# Swapping residues in a minibinder against a DUF427 domain-containing protein

The target is a DUF427 domain-containing protein.

Target sequence: MQSPQPIPPKPGQESVWDYPRPPRLEPTQKHIQVICNGVTVADTHRAYRVLETSHPPVYYIPLEDINQTYLLPSPRTTFCEWKGQGRYYTLAIGNVQLPNVAWYYSDPTPAFAAIKNYVAFYAAPMEGCYVDGEKVTPQPGSFYGGWITQDIVGPFKGEPGSWGW

Starting binder: GFKGDTPEEYYEAYKELAKSGTMSEETSIAFYRLIVLFKMLIQAEKDPEAIFQNPYSNIMNVEQVKERIKEVEAELEEALEKDKQ

Predicted structure:
């Protein structure tokens, strides 16, 4: 395990090392879009973002702002000590199927009640994920779903040597 | 101090203490962490493909979940003691 070397944020930037643990949930009016196989999967100004030490933000999108005909239930589950049991969707659009690329909490812990059934997406499998029109860089590591934009500075959990962060 | 063996036991203890109005946020968080950790143990029996996370989002095996429970039980005991002050 390497010791993290936080990058000092410039004005307008956030350091993920200033984010709290336990994680904080906050609403955002940022324009969030998910594009896959030539179509808009999600488009919202009513997301929440989860902020946790070492992680870029994860955006949770209300189901009403997602084209739900693209979402297929998946048997995959995870457990987050903070949020509870996570459940997954496979994204199916035309002849494209992307298994387990979106997740949600159907029965979150009380601190995360506001994102019940909201959906988060891994950015890497998508044609593009956008925050206020900026294309997201996916968080490194296969398990993590944080979205990196230029206003977010690391280093980020998921980089080589980062386990235990 | 309180020590349970199931998610339901921790949830019932949480509910009774919450009625008193003396429970700190730290204590509330520890109770729910234990509820989730014990759910992880139950789930491991049902679904060997289930993935467990610790607070740092690392994937845990069943033995690591058991060790995490012991750590959070100690945190709960400490938090409950602080609430008495």

All structures and binding outcomes here are computed, and none is measured.

## Step 1: R33Y+I51M

Binder R33, in helix 2, lies against target E81 and W82 and forms a salt bridge with E81. Binder I51, in strand 1, touches target T78 and F143 and pairs its backbone with F79. Taken together, the swaps appear to disfavor predicted binding, so the starting binder remains the working design. The variant has no reliable placement on the target. Tyrosine cannot supply arginine's charge, but either swap could be responsible.

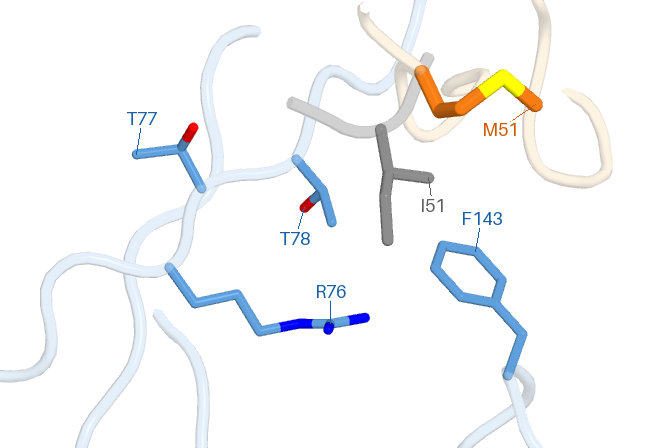
Binder I51M laid onto the earlier pose, with the old side chain gray, the new one orange, and target R76, T77, T78 and F143 blue. Each close-up shows one of several predicted models, with close polar atoms joined by dashes; the description keeps to bonds found in a majority of the models.

## Step 2: Y32R+N58Y

Binder Y32, in helix 2, rests on target T109 and P110, while binder N58, in strand 2, hydrogen-bonds to target K157. The variant looks like a worse binder than the working design in the prediction. Its pose is uncertain. Aromatic rings pack well against proline, so losing Y32 may matter, though N58Y could contribute.

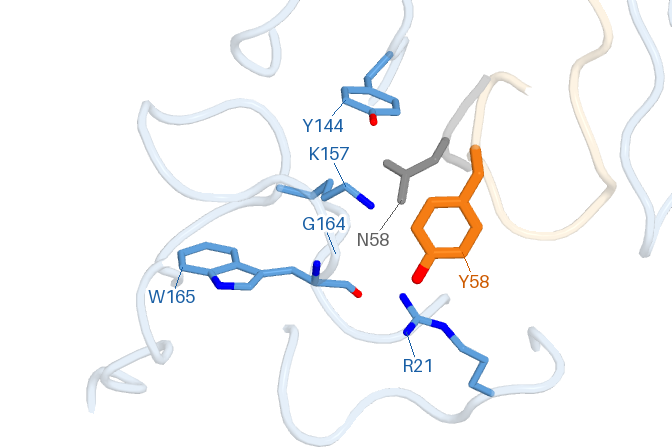
Binder N58Y laid onto the earlier pose, near target Y144, K157 and W165.

## Step 3: L37R

Binder L37, in helix 2, sits against target E81. L37R leaves a binder predicted to be weaker. No dependable pose emerges to explain why, but a nearby acid evidently does not guarantee that adding a positive charge helps.

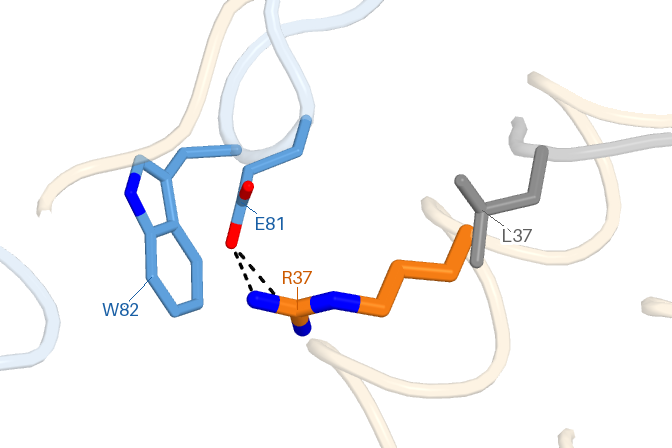
Binder L37R beside target E81 and W82.

## Step 4: R33F

This swap puts a neutral ring in place of the binder arginine that contacts target E81 and W82. The variant is expected to be less able to bind. It cannot be placed with confidence, but the lost salt bridge is a plausible cause.

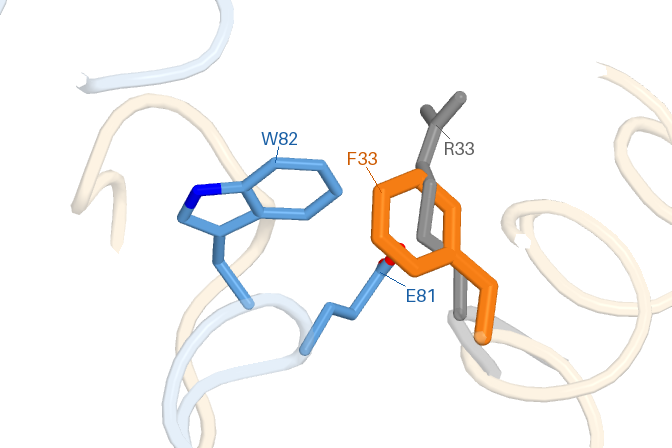
Binder R33F beside target E81 and W82.

## Step 5: R33Y+N54M

Binder R33 pairs with target E81, which binder N54, in strand 1, only grazes. Carrying both swaps, the binder is predicted to underperform the working design. Its placement is unresolved. The missing charge is again a suspect, although methionine's effect cannot be separated.

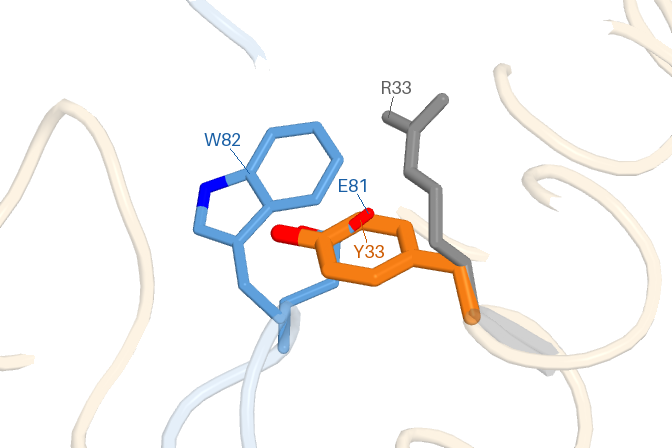
Binder R33Y laid onto the earlier pose, near target E81 and W82.

## Step 6: R33F+N58M

Binder R33 and N58 are polar partners of target E81 and K157, respectively. With both made hydrophobic, the binder likely ranks below the working design in predicted binding. No trustworthy pose results, and step 4 suggests that R33F alone could account for the decline.

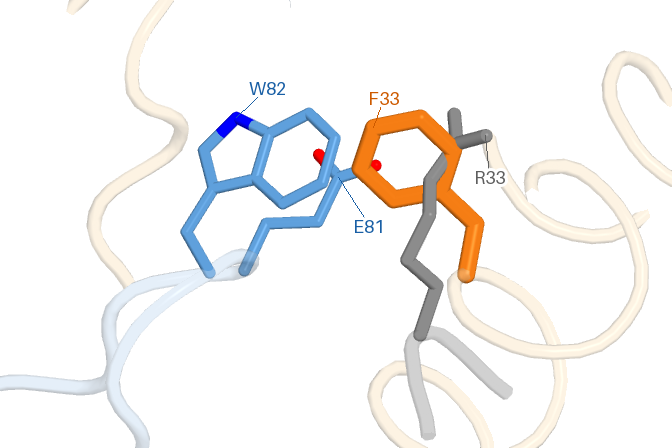
Binder R33F with target E81 and W82.

## Step 7: I29V+D47Y

Binder I29, in helix 2, brushes target P22 and W82, and binder D47, in a loop, has no consistent partner. Together, these swaps appear to disfavor binding in the model. The new pose is uncertain, and the sparse original contacts do not explain the result.

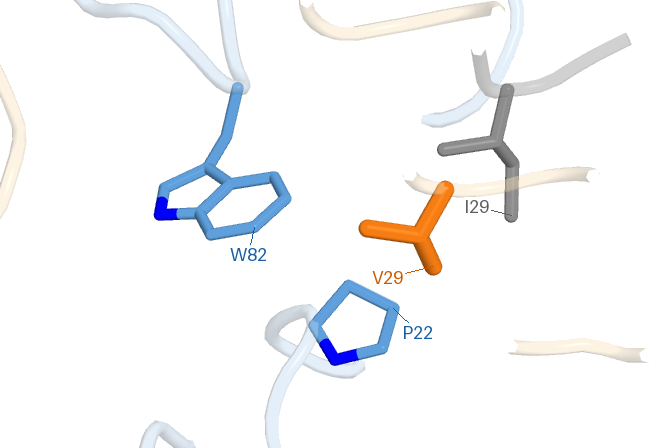
Binder I29V near target P22 and W82.

## Step 8: M40E+Y56R

Binder M40, in helix 2, leans on target F79 and E81. The binder's loop residue Y56 touches target R21 and W165, and its backbone hydrogen-bonds to K157. As modelled, this variant looks like a worse binder than the working design. It finds no convincing pose. Repulsion is one possibility, since each swap introduces a charge near a like charge on the target: glutamate by E81, arginine by R21.

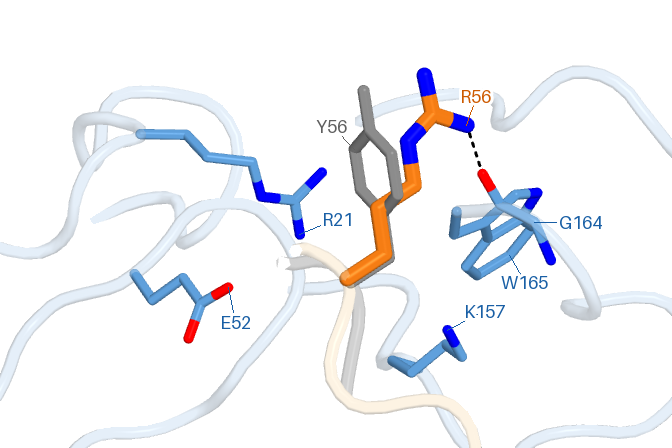
Binder Y56R among target R21, E52, K157 and W165.

## Step 9: F52E

Binder F52, in strand 1, rests against target F79. F52E leaves a binder predicted to be stronger, and this becomes the working design.

The glutamate forms a salt bridge with target R76 and touches T78. The pose shifts: binder N54 now hydrogen-bonds to the target F79 backbone, binder Q43 leaves F79, and binder I51 loses its T78 contact and its backbone pairing with F79. The gain may reflect the new charge pair, the new seating, or both.

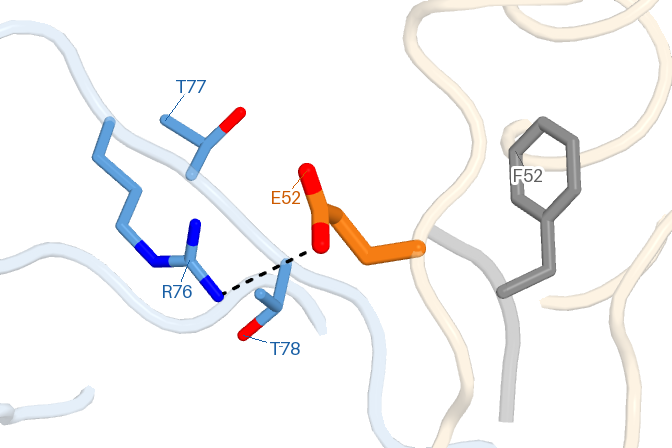
Binder F52E near target R76, T77 and T78, with the old binder laid onto the new pose.

## Step 10: Q53E+P55A

In the shifted pose, binder Q53, in strand 1, touches target F143. The binder's loop residue P55 meets target Y144 and hydrogen-bonds through its backbone to K157. The variant is expected to be better able to bind, and both swaps are kept.

The new residues make only glancing contact, E53 with target R76, T78 and F143, and A55 with target Y144. Elsewhere, binder Q43 regains target F79, and binder N58 hydrogen-bonds to the target G164 backbone. Removing proline may let the loop settle, or glutamate may suit the nearby R76, but neither effect is isolated.

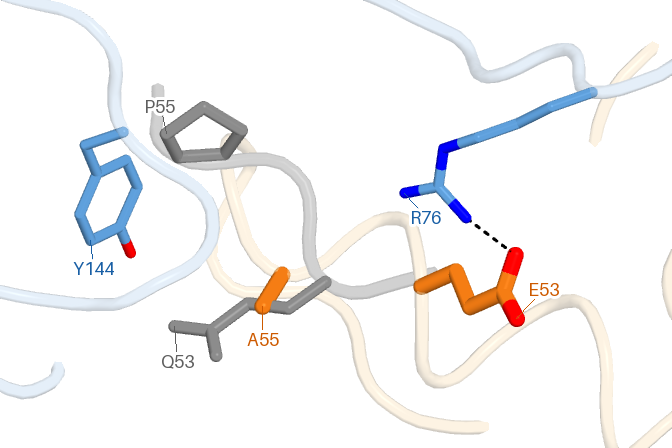
Binder Q53E+P55A near target R76 and Y144, with the old binder laid onto the new pose.

## Step 11: Q43A+E52F

Binder Q43, in helix 2, touches target F79, while binder E52 no longer holds a steady partner. Carrying alanine at 43 and the original phenylalanine at 52, the binder is predicted to outperform the working design by far. The new working design is therefore the start plus Q43A+Q53E+P55A.

The pose shifts again, with binder A43 and F52 both against target F79. Binder I51 pairs its backbone with target T77 and F79 and recovers T78, while binder V36 lets go of target F79 and E81, and binder N58 of target G164. Nonpolar cover for F79 and fuller strand pairing probably outweigh those losses, though the swaps cannot be credited separately. An earlier gain can be worth revisiting once its neighbors change.

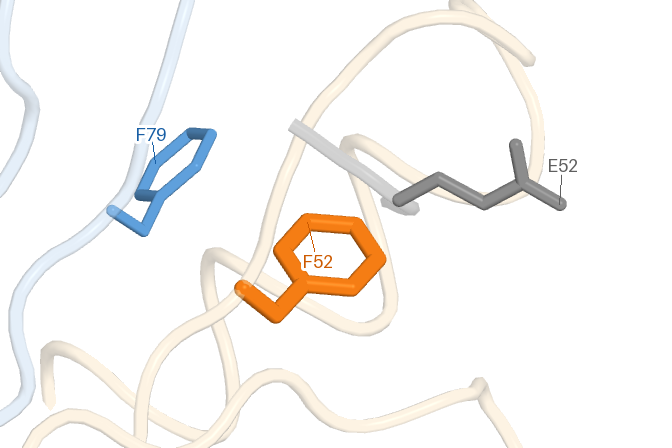
Binder E52F beside target F79, with the old binder laid onto the new pose.

## Step 12: N54L

Binder N54 once more only skims target E81. Taken on its own, N54L appears to disfavor predicted binding strongly. Leucine reaches target C80, and some contacts form elsewhere, but backbone pairing is lost between binder I51 and target T77 and F79, and between binder E53 and target E81. The added packing seems a poor trade for an aligned strand.

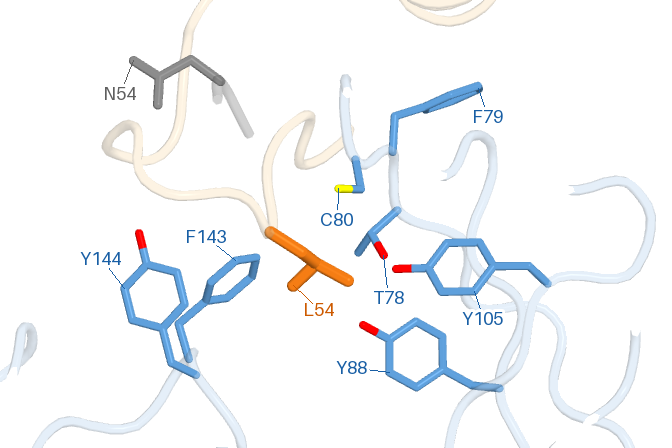
Binder N54L near target F79, C80 and F143, with the old binder laid onto the new pose.

## Step 13: A43L+N54Y

Binder A43 sits against target F79 and binder N54 lies near target E81, and both are enlarged here. The variant looks like a far worse binder than the working design in the prediction. Without a reliable pose, crowding at either site is only a guess.

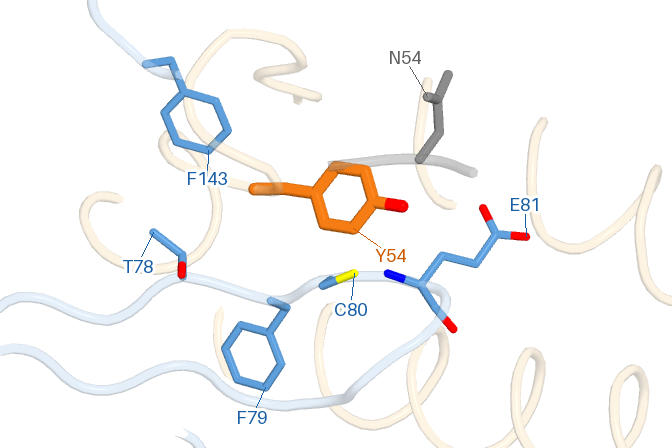
Binder N54Y laid onto the earlier pose, near target F79, C80 and E81.

## Step 14: L37H+I51N

Binder L37 touches target E81, and binder I51 contacts target T78 and F143 from the paired strand. L37H+I51N leaves a binder predicted to be much weaker.

H37 still meets E81, and N51 keeps the backbone pairing and T78 but loses F143, which binder I59 now touches. Binder R68, in helix 3, stops packing against E81. Making these hydrophobic positions polar may carry a cost in shedding water, though each swap's share is unknown.

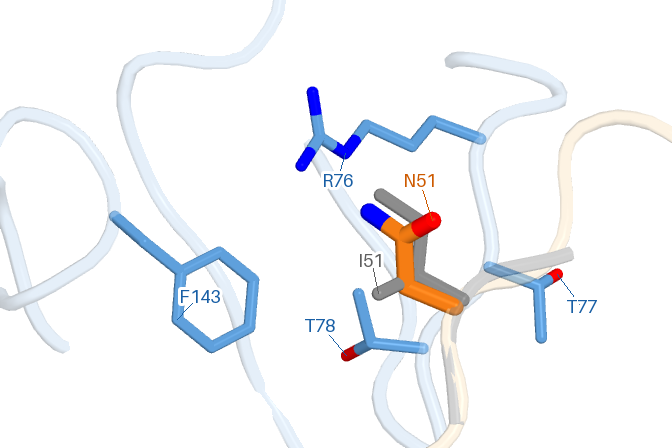
Binder I51N near target T77, T78 and F143.

## Step 15: V36N

Binder V36, in helix 2, lies over target G84. With V36N, the binder likely ranks alongside the working design in predicted binding, and valine stays. Asparagine hydrogen-bonds to the backbone of target C80 and E81, and binder A50 gains contact with target F79. The new bonds may only repay the cost of taking a polar group out of water.

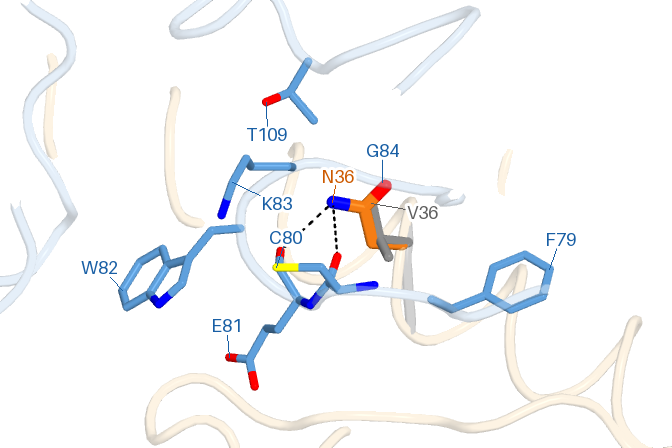
Binder V36N near target C80, E81 and G84.

## Step 16: R33K+V36H

Binder R33 holds its salt bridge to target E81, and binder V36 covers target G84. The variant is expected to be less able to bind.

Lysine still touches target E81 and W82 but makes no salt bridge. Histidine hydrogen-bonds to the backbone of target C80 and E81 and spreads across K83, G84 and T109. Arginine's longer, forked tip may matter beyond its charge, although histidine's bulk could also be at fault.

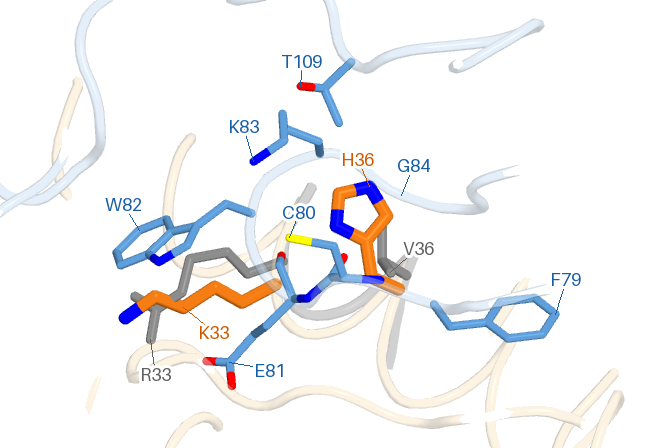
Binder R33K+V36H near target E81, W82, G84 and T109.

## Step 17: F52A+N54H

Binder F52 covers target F79, while binder N54 hardly reaches target E81. Carrying these swaps, the binder is predicted to fall far short of the working design.

Alanine holds no steady contact, and the pose shifts so that histidine meets target T78 and F79, hydrogen-bonding to the latter's backbone. Binder E53 gains a salt bridge with target R76, but binder I51 loses its strand pairing. A similar shift accompanies a gain in step 9, so its value probably depends on the surrounding sequence.

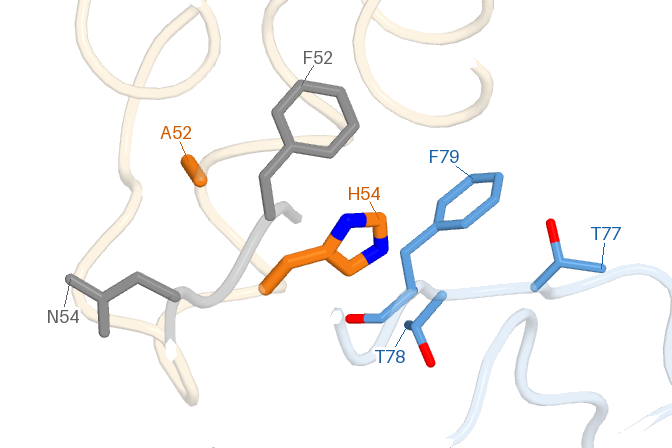
Binder F52A+N54H near target T77, T78 and F79, with the old binder laid onto the new pose.

## Step 18: R33W

Binder R33 offers both packing against target W82 and a charge partner for E81. With R33W, the binder likely ranks far below the working design in predicted binding. Tryptophan still touches both residues but cannot form the salt bridge, and binder A55 loses its backbone hydrogen bond to target R21. Aromatic surface seems unable to replace the charge pair.

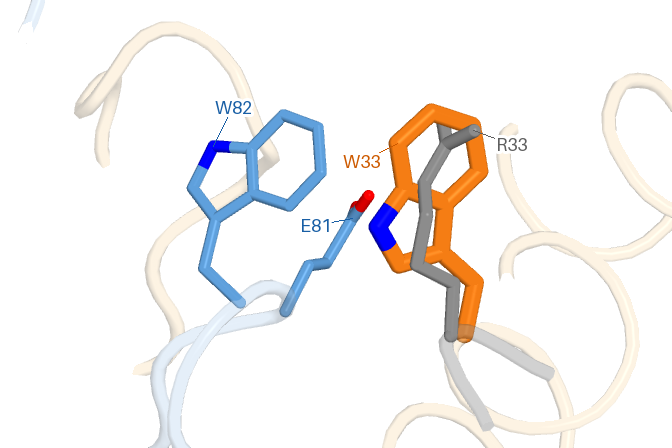
Binder R33W beside target E81 and W82.

## The final design: Q43A+Q53E+P55A

The best design is the one from step 11, predicted to bind far better than the start and with a confidently modelled interface.

Final sequence: GFKGDTPEEYYEAYKELAKSGTMSEETSIAFYRLIVLFKMLIAAEKDPEAIFENAYSNIMNVEQVKERIKEVEAELEEALEKDKQ

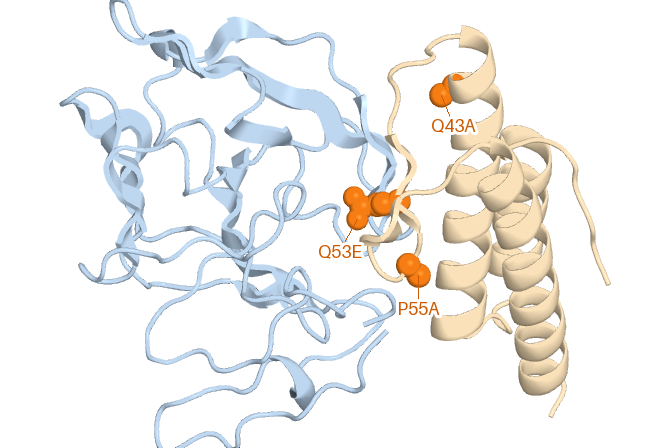
The final complex, with the target pale blue, the binder pale orange, and the Q43A+Q53E+P55A side chains as orange spheres.

## What this target wants from a binder

The predictions favor a binder strand paired with the target from T77 to E81 through the backbones of binder I51 and E53. Binder A55 continues the backbone hydrogen bonding to target R21, E81 and W82, and binder Y56, S57 and N58 extend the interface to target Y144, K157 and W163.

Around that strand, they favor nonpolar binder side chains: M40, a small A43 and an aromatic F52 around target F79, I51 against target T78 and F143, L37 against target E81, and Y32 over target T109 and P110. Arginine is preferred at binder position 33, joining binder R68 in salt bridges to target E81. Binder position 36 accepts valine or asparagine.

The predictions argue against aromatic residues at binder position 33, arginine at 37 and leucine at 54. Less certainly, because the swaps come in pairs, they disfavor other large residues at 54, polar replacements at 37 and 51, and like charges facing target E81 or R21.